Side-chain swaps in a nanobody against a PAS domain-containing protein

The target, a PAS domain-containing protein from Selenomonas sp. (possibly one domain of it): MHQADGRILYANDALVTLFGCKTAEAFRTFSKGKASTLIHPDDKARVKAALAAQSSAKDTTATTRCRIVTQDGTTKHVCIITRQVPDEERGVVSYSVIVEEENMA

The starting nanobody, numbered sequentially along the chain: QVQLQESGGGLVQTGGSLRLSCKASGRLSDNYAVAWSRQAPGKQREFVASIRWGSGNTYYSGSVKGRFTVSRDNAKETVYLQMNDLKPEDSAVYYCAAYNPALGFLFGPDEYYWGRGTQVTVSS

Folding the sequences together gives this model.
Amino acid sequence: MHQADGRILYANDALVTLFGCKTAEAFRTFSKGKASTLIHPDDKARVKAALAAQSSAKDTTATTRCRIVTQDGTTKHVCIITRQVPDEERGVVSYSVIVEEENMA
Amino acid sequence: QVQLQESGGGLVQTGGSLRLSCKASGRLSDNYAVAWSRQAPGKQREFVASIRWGSGNTYYSGSVKGRFTVSRDNAKETVYLQMNDLKPEDSAVYYCAAYNPALGFLFGPDEYYWGRGTQVTVSS
């Protein structure tokens, strides 16, 4: 059913740590299986609109900046980098990478 | 909101052909994809083919490539699935869906529209 559900979120140790979680299980519980909950409430509508607007060009990398909310309630600034690609098992899907920006200053 | 209606299913013999239609009740933006998937009894739903509404680019699963063709008619807000050289393993309920791939797992569920399905049965 969820052909475009983008099962490609970096769920490695760096992602788990970014949200203040100790384990991948804690991260899954924190997010409650609903990835939109990771985005700061005040940024959700803007991020959704920006993603929806950027999709037509083939193999175009889209970049969106927003805030996320960690498990302990801390706000972090991140860059979400998204690329649409075809997949023989799922149709057209998105890959997303989340990069924390405050560590670059 | 977009509503989707599949039609064209039925009973056909092995080696035969069918054309399925998926008509959208609303306008689809250029950013949307329309995908066909299918589900046989006791099996997981699987991707069949898709087309990007704006560009017309098509994508196929390996199991149907070369036998099935997806196309669109912009004037009728309709997507077609031409199925040739049908085999008994193609028997399933076929669903069409419309979605914006750019929304991904973050927001994809908010704008994922799908139909009720049409049955295709391929006899030996």
């Amino acid at each position: 059913m969820h052909q475009a559900d983008g099962r490609i979120l970096y769920a490695n140790d760096a992602l788990v740590t970014l949200f203040g979680c100790k384990t991948a299980e804690a991260f899954r519980t924190f997010s409650k299986g609903k990835a939109s909950t990771l985005i700061h409430p005040d940024d959700k509508a803007r991020v959704k609109a920006a993603l929806a607007a950027q999709s037509s060009a083939k193999d175009t990398t889209a970049t969106t900046r927003c805030r996320i909310v960690t498990q302990d309630g801390t706000t972090k600034h991140v860059c979400i980098i998204t690329r649409q690609v075809p997949d023989e098992e799922r149709g057209v899907v998105s890959y997303s990478v989340i990069v924390e920006e405050e560590n670059m200053a | 909101q977009v509503q989707l209606q599949e039609s064209g299913g039925g009973l056909v013999q092995t080696g035969g052909s069918l054309r399925l239609s998926c008509k959208a009740s609303g306008r689809l933006s250029d950013n949307y994809a329309v995908a066909w998937s299918r589900q046989a009894p006791g099996k997981q739903r699987e991707f069949v083919a898709s087309i990007r509404w704006g560009s017309g680019n098509t994508y196929y699963s390996g199991s149907v490539k070369g036998r099935f063709t997806v196309s669109r008619d912009n004037a009728k807000e309709t997507v077609y699935l031409q199925m040739n050289d049908l085999k008994p393993e193609d028997s399933a309920v076929y669903y069409c869906a419309a979605y914006n791939p750019a929304l991904g797992f973050l927001f994809g569920p908010d704008e994922y529209y799908w139909g009720r399905g049409t049955q295709v049965t391929v006899s030996s």

All structures here are computed, as is every verdict on whether binding tightens, weakens or holds steady; nothing was measured.

What does F107->P do in the binder's CDR3? The variant is predicted to bind more weakly than the starting design, which remains the baseline. F107 lies against the target's S36, K44, V47, K48 and L51, a largely helical patch where lysine stems and aliphatic side chains suit an aromatic ring. Proline is much smaller and constrains the backbone, and either could matter, but the variant cannot be placed reliably enough to tell.

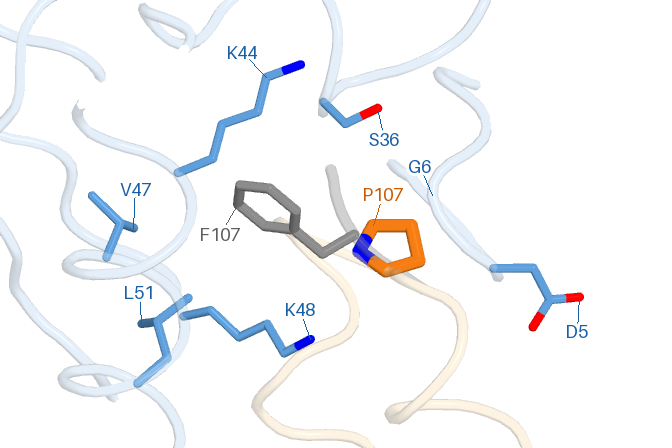
F107->P near target S36, K44, V47, K48 and L51, with the old side chain gray, the new one orange and target residues blue. The close-ups each come from a single predicted structure, whose polar contacts are dashed; the text follows the consensus of the predictions, so the two can differ.

How does F105->D, also in CDR3, compare? It is predicted to bind more tightly and becomes the baseline. The phenylalanine rested on target G6, A35 and S96. In a shifted pose, the aspartate sits against Q3, A4 and S94, hydrogen-bonding to the backbone of D5 and S94 and to the S94 side chain, while its own backbone pairs with G6. These bonds plausibly outweigh the like charge of nearby target D5.

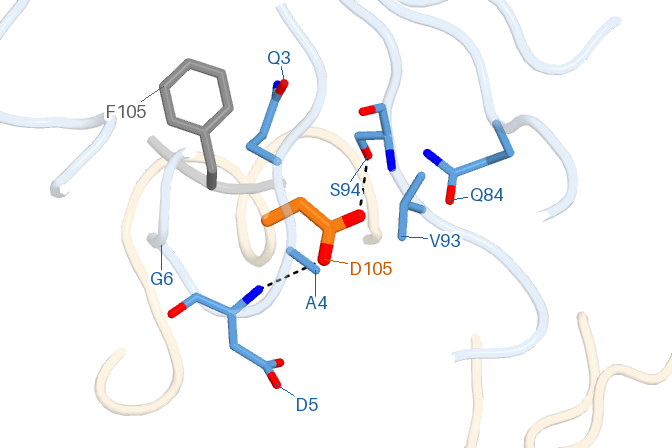
F105->D with target Q3, A4, D5, G6 and S94.

What comes of N31->H/Y59->S/L106->V, one swap in each CDR? Predicted binding is weaker, and the baseline stays. H31 touches target S55 and S56 but lacks the asparagine's hydrogen bond to the Q54 backbone. S59 trades the tyrosine's contact with target G91 and V92 for a bond to the D87 backbone. V106 keeps its backbone bond with target S36 but does not reach A35 and I39 as leucine did. Lost nonpolar contact may be the cost, though no swap can be singled out.

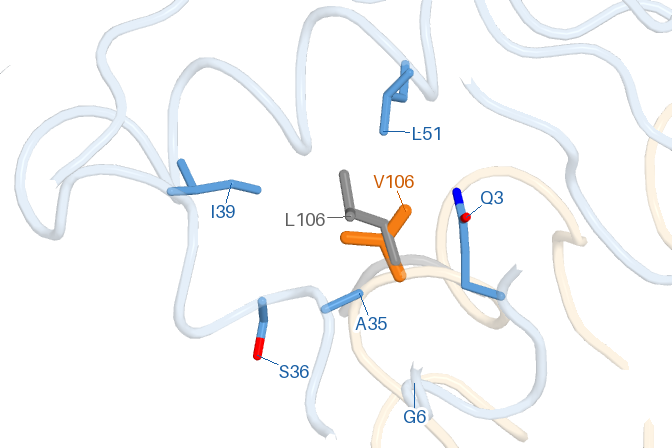
L106->V with target A35, S36 and I39.

What about L106->Q alone? This design is predicted to bind far more weakly and is set aside. The leucine covers target A35 and I39, a small hydrophobic spot, while its backbone bonds to S36. Glutamine brings a polar amide to that spot, but with no trustworthy pose for the variant, the contacts cannot explain the size of the drop.

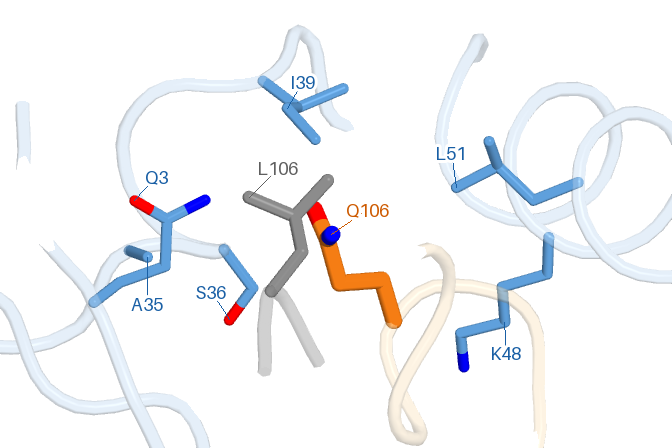
L106->Q laid onto the earlier design's pose, with target A35, S36 and I39.

How does the CDR3 combination P101->D/L106->R/F107->I fare? It too is predicted to bind far more weakly, so the baseline is unchanged. P101 only grazes target Q84 and S94, whereas L106 and F107 together cover A35, S36, I39, K44, V47 and K48. The variant has no dependable pose. Adding charges while removing an aromatic ring could disrupt this mostly nonpolar contact, but the effects cannot be separated.

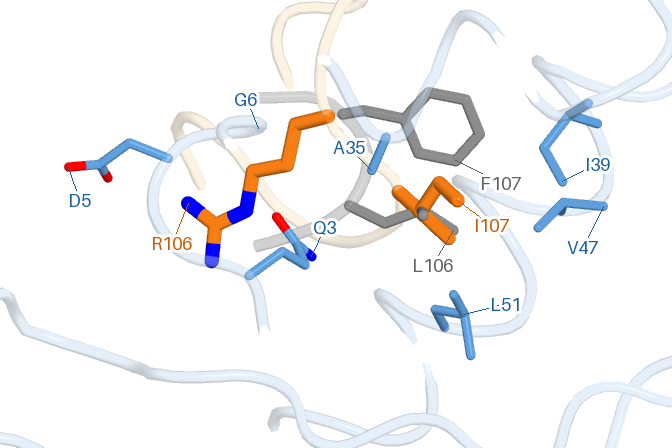
F107->I and L106->R with target A35, I39, V47 and L51.

What happens with S29->Y/D30->Y/Y112->K? The design is predicted to bind more tightly, and all three swaps enter the baseline. In CDR1, S29 had no steady contact and D30 merely brushed target S56. Now Y29 lies against S55 and S56, and Y30 against S56 and K58, with a backbone bond to S55. Binder N31 also gains bonds to the backbone of target S55, A57 and D59. In CDR3, K112 replaces a hydrogen bond to target D5 with a salt bridge. Broader coverage and charge pairing may both help.

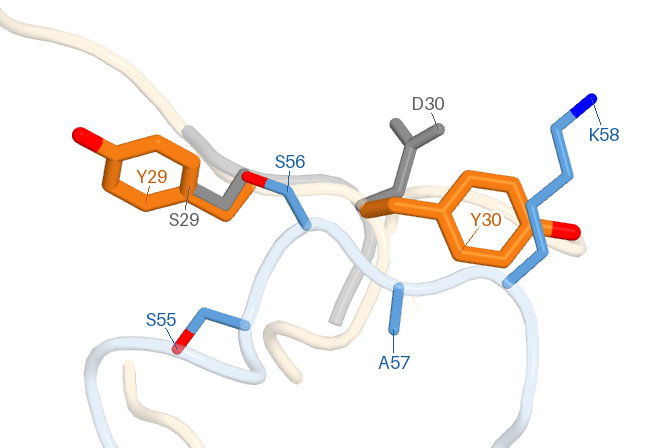
S29->Y and D30->Y with target S55, S56, A57 and K58.

And L106->E on this baseline? Far weaker binding is predicted, and leucine stays. No reliable pose emerges to show what becomes of its contacts with target A35, S36 and I39. Burying a carboxylate against alanine and isoleucine would cost it water without supplying a partner charge, which is a possible explanation.

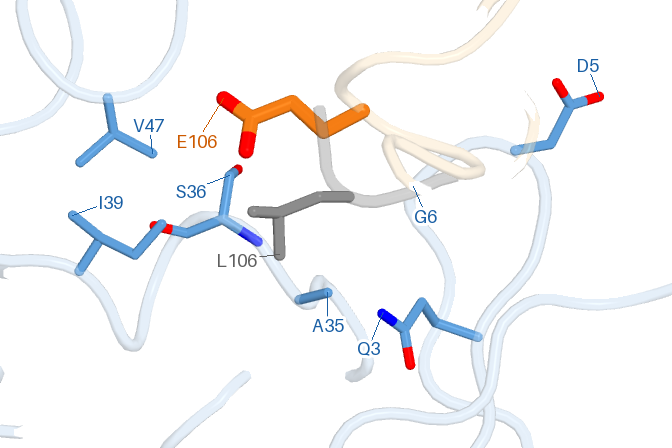
L106->E laid onto the earlier design's pose, with target A35, S36 and I39.

What is the effect of L103->S in CDR3? The variant is predicted to bind far more weakly and is dropped. L103 nestles against K48, L51 and A52 on a target helix, next to the patch that binder F107 covers. The serine variant cannot be positioned with confidence, but a short, polar side chain would presumably leave that nonpolar surface uncovered.

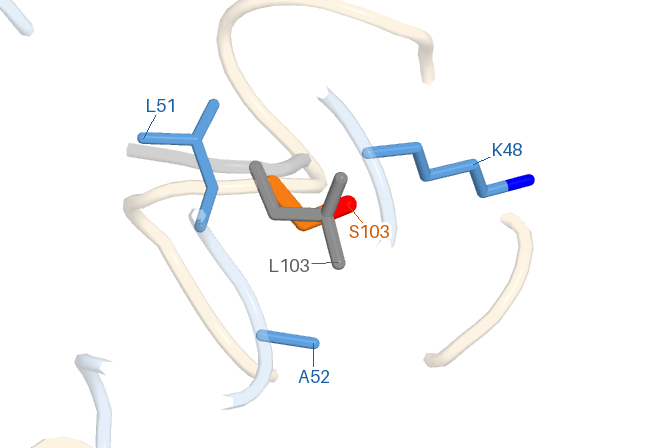
L103->S with target K48, L51 and A52.

Where does D105->G leave the design? It is predicted to bind more weakly, so aspartate is kept. Glycine preserves the backbone pairing with target G6 but gives up the contacts with Q3 and A4 and the hydrogen bonds to D5 and S94. Binder Y59 also moves off target G91 and V92 toward P86. This suggests that the aspartate side chain contributes in its own right, beyond simply being smaller than phenylalanine.

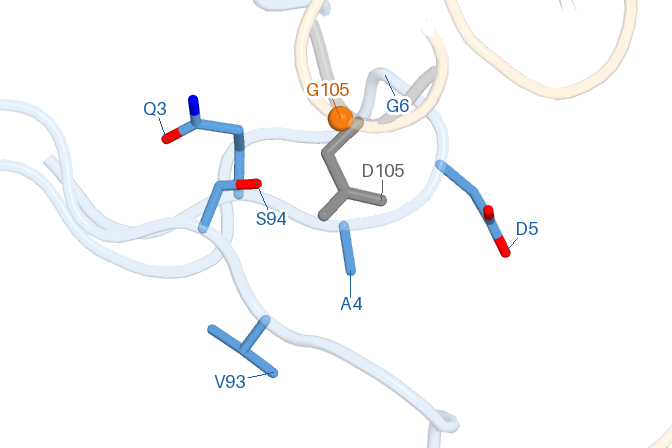
D105->G with target Q3, A4, D5, G6 and S94.

How about G104->A, one position earlier? Tighter binding is predicted, and the alanine is carried forward. The glycine only skimmed target D5 and G6, while A104 forms a backbone hydrogen bond with G6. In CDR2, binder R52 also picks up a bond to target Q84. The new methyl group has no evident contact, so it may act by limiting the loop's flexibility.

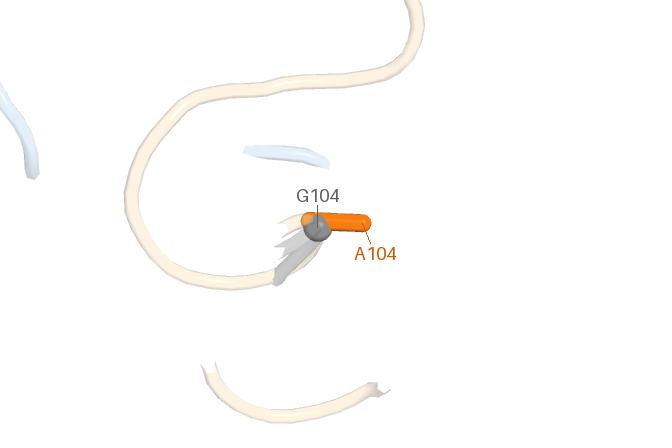
G104->A, with no target residue close enough to be drawn.

What does A33->L do in CDR1? It is predicted to bind more tightly and joins the baseline. Alanine had no lasting contact with the target, and leucine just reaches V92 on a strand. Binder P101 also gains a backbone hydrogen bond to target S94. So light a touch explains little, though the larger side chain might help support CDR3.

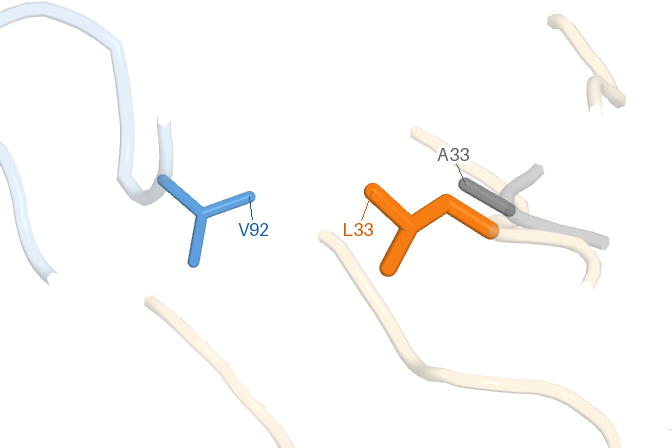
A33->L with target V92.

Does R52->N in CDR2 make a difference? Predicted binding is about the same, and the baseline keeps arginine. The shorter asparagine loses the hydrogen bond to target Q84 and finds no steady replacement, while binder L33 settles more fully against target V92. Either the Q84 bond is worth little or that closer fit offsets its loss.

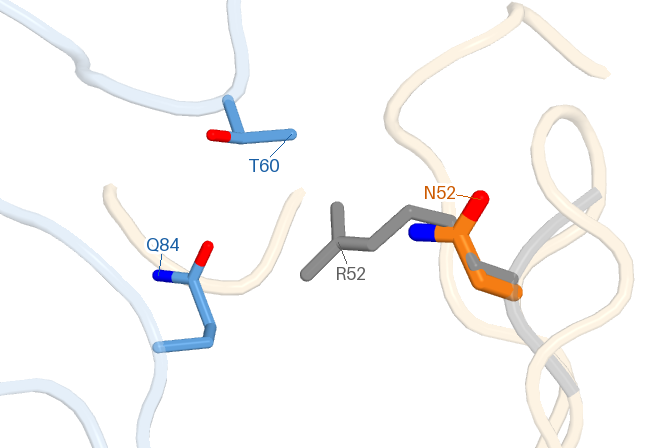
R52->N with target T60 and Q84.

What follows from Y30->H? The variant is predicted to bind about as tightly as the baseline and is not adopted. Histidine reproduces the tyrosine's backbone bond with target S55 and its contact with S56 and K58, and binder N31 adds a contact with target T60. A smaller, more polar ring seems to serve equally well on this loop.

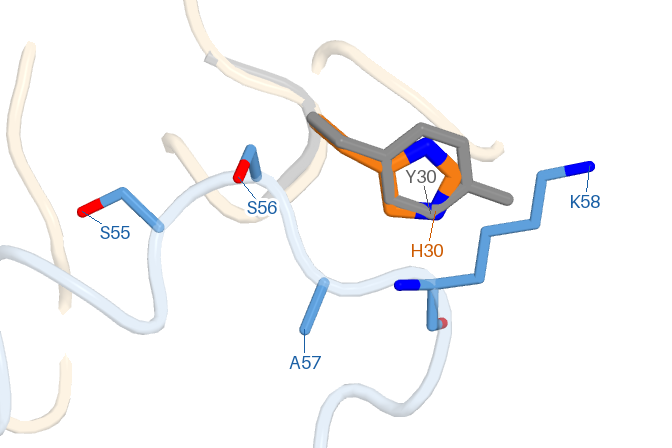
Y30->H with target S55, S56, A57 and K58.

How does L106->Q fare on the present baseline? This time predicted binding hardly changes, and leucine is retained. Glutamine keeps the contacts with target A35 and I39 and the backbone bond with S36, and adds a bond to the A35 backbone, while binder P101 loses its bond to target S94. The same swap was far more damaging before the changes at 29, 30, 33, 104 and 112. Perhaps these steady the pose enough to accommodate an uncharged polar side chain here.

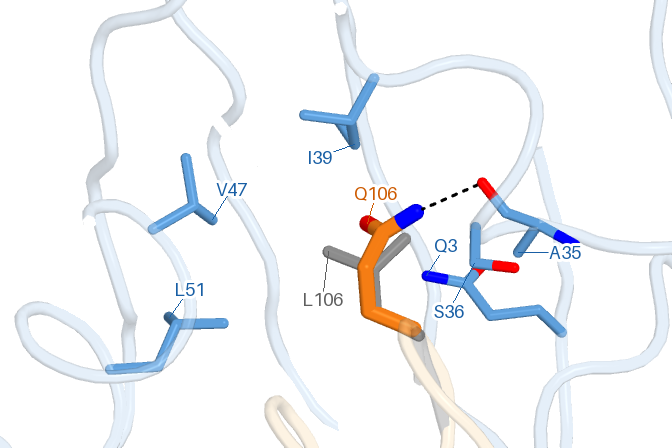
L106->Q with target A35, S36 and I39.

What about Y30->F? No real change in binding is predicted, so the baseline stands. Phenylalanine makes the same backbone bond with target S55 and lies against S56 and K58 just as tyrosine does. Together with the histidine trial, this implies that the tyrosine hydroxyl is dispensable.

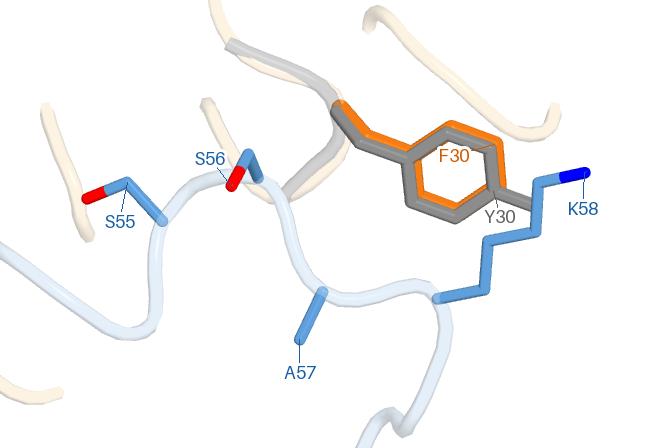
Y30->F with target S55, S56, A57 and K58.

What does reversing a charge with D105->R bring? The variant is predicted to bind far more weakly and is discarded. Arginine keeps the bonds to the backbone of target G6 and S94 and stretches to M1, Y95 and S96, but loses the aspartate's bonds to the D5 backbone and S94 side chain. It forms no salt bridge with D5. In CDR1, Y29 leaves target S55 and S56, and Y30 loses its bond to S55. The long side chain may gain local contacts at the expense of the overall fit.

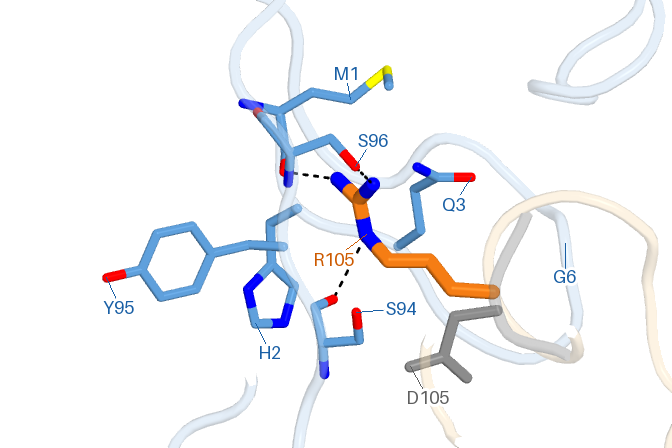
D105->R with target M1, Q3, G6, S94, Y95 and S96.

How does A104->S compare? Binding is predicted to stay level, and alanine remains. Both residues make the same backbone hydrogen bond with target G6, and the added hydroxyl finds no partner on the target. That fits a position that works through its backbone, where either small side chain does better than glycine.

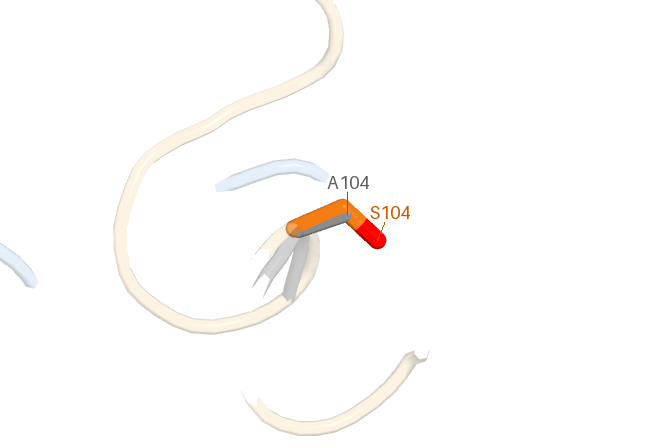
A104->S, with no target residue close enough to be drawn.

What happens with F107->D? It is predicted to bind more weakly, leaving the baseline as it is. Aspartate forms a salt bridge with target K48 but abandons the ring's contacts with S36, I39, K44 and V47. Bonds from binder R52 to target Q84 and from binder P101 to target S94 also disappear. Despite the nearby lysines, a charge pair apparently cannot replace broad nonpolar coverage.

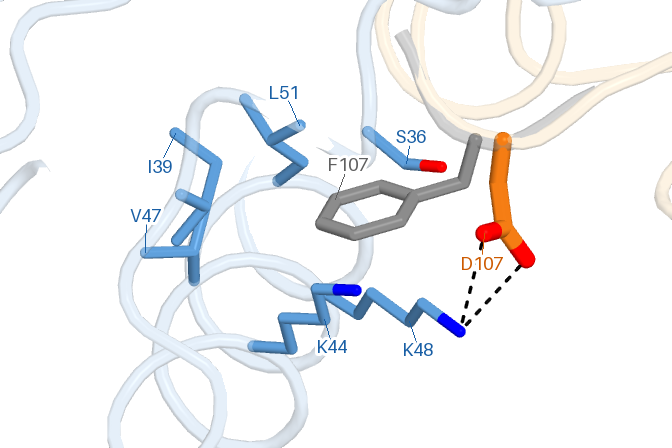
F107->D with target S36, I39, K44, V47, K48 and L51.

Which design comes out best overall? It carries S29->Y/D30->Y/A33->L/G104->A/F105->D/Y112->K and is predicted to bind far more tightly than the starting nanobody, with a confidently modelled interface.

Its sequence: QVQLQESGGGLVQTGGSLRLSCKASGRLYYNYLVAWSRQAPGKQREFVASIRWGSGNTYYSGSVKGRFTVSRDNAKETVYLQMNDLKPEDSAVYYCAAYNPALADLFGPDEKYWGRGTQVTVSS

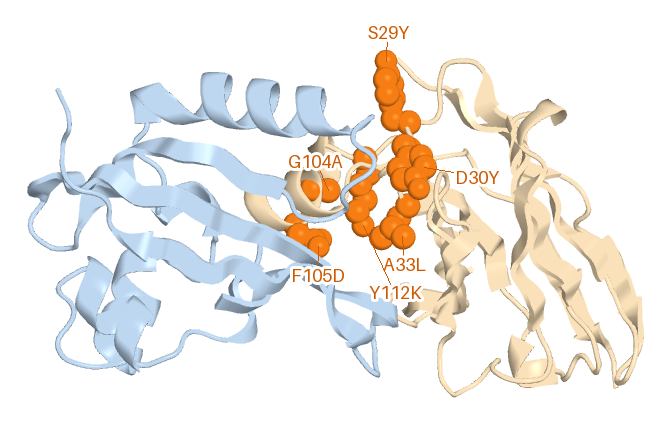
The whole final complex, with the target pale blue, the binder pale orange and side chains that differ from the start as orange spheres.

What does this target want from a binder? The predictions favor a CDR3 that lays hydrophobic side chains on the helical face: leucine at 103 against target K48, L51 and A52, leucine at 106 against A35 and I39, and phenylalanine at 107 across S36, I39, K44, V47 and K48. Between them, they favor alanine or serine at 104 and aspartate at 105, whose backbones pair with target G6 while the aspartate bonds to D5 and S94.

Around that core, the predictions favor tyrosine at 29, a ring at 30 along the target's S55 to K58 stretch, and lysine at 112 opposite target D5, though these were gained as a group. Leucine is preferred to alanine at 33, and N31 supplies backbone-directed hydrogen bonds in the modelled complex. Position 52 accepts arginine or asparagine.

The swaps to avoid, by these predictions, are serine at 103, glycine or arginine at 105, glutamate at 106, and proline or aspartate at 107. Glutamine at 106 is tolerated only once the rest of the interface has improved.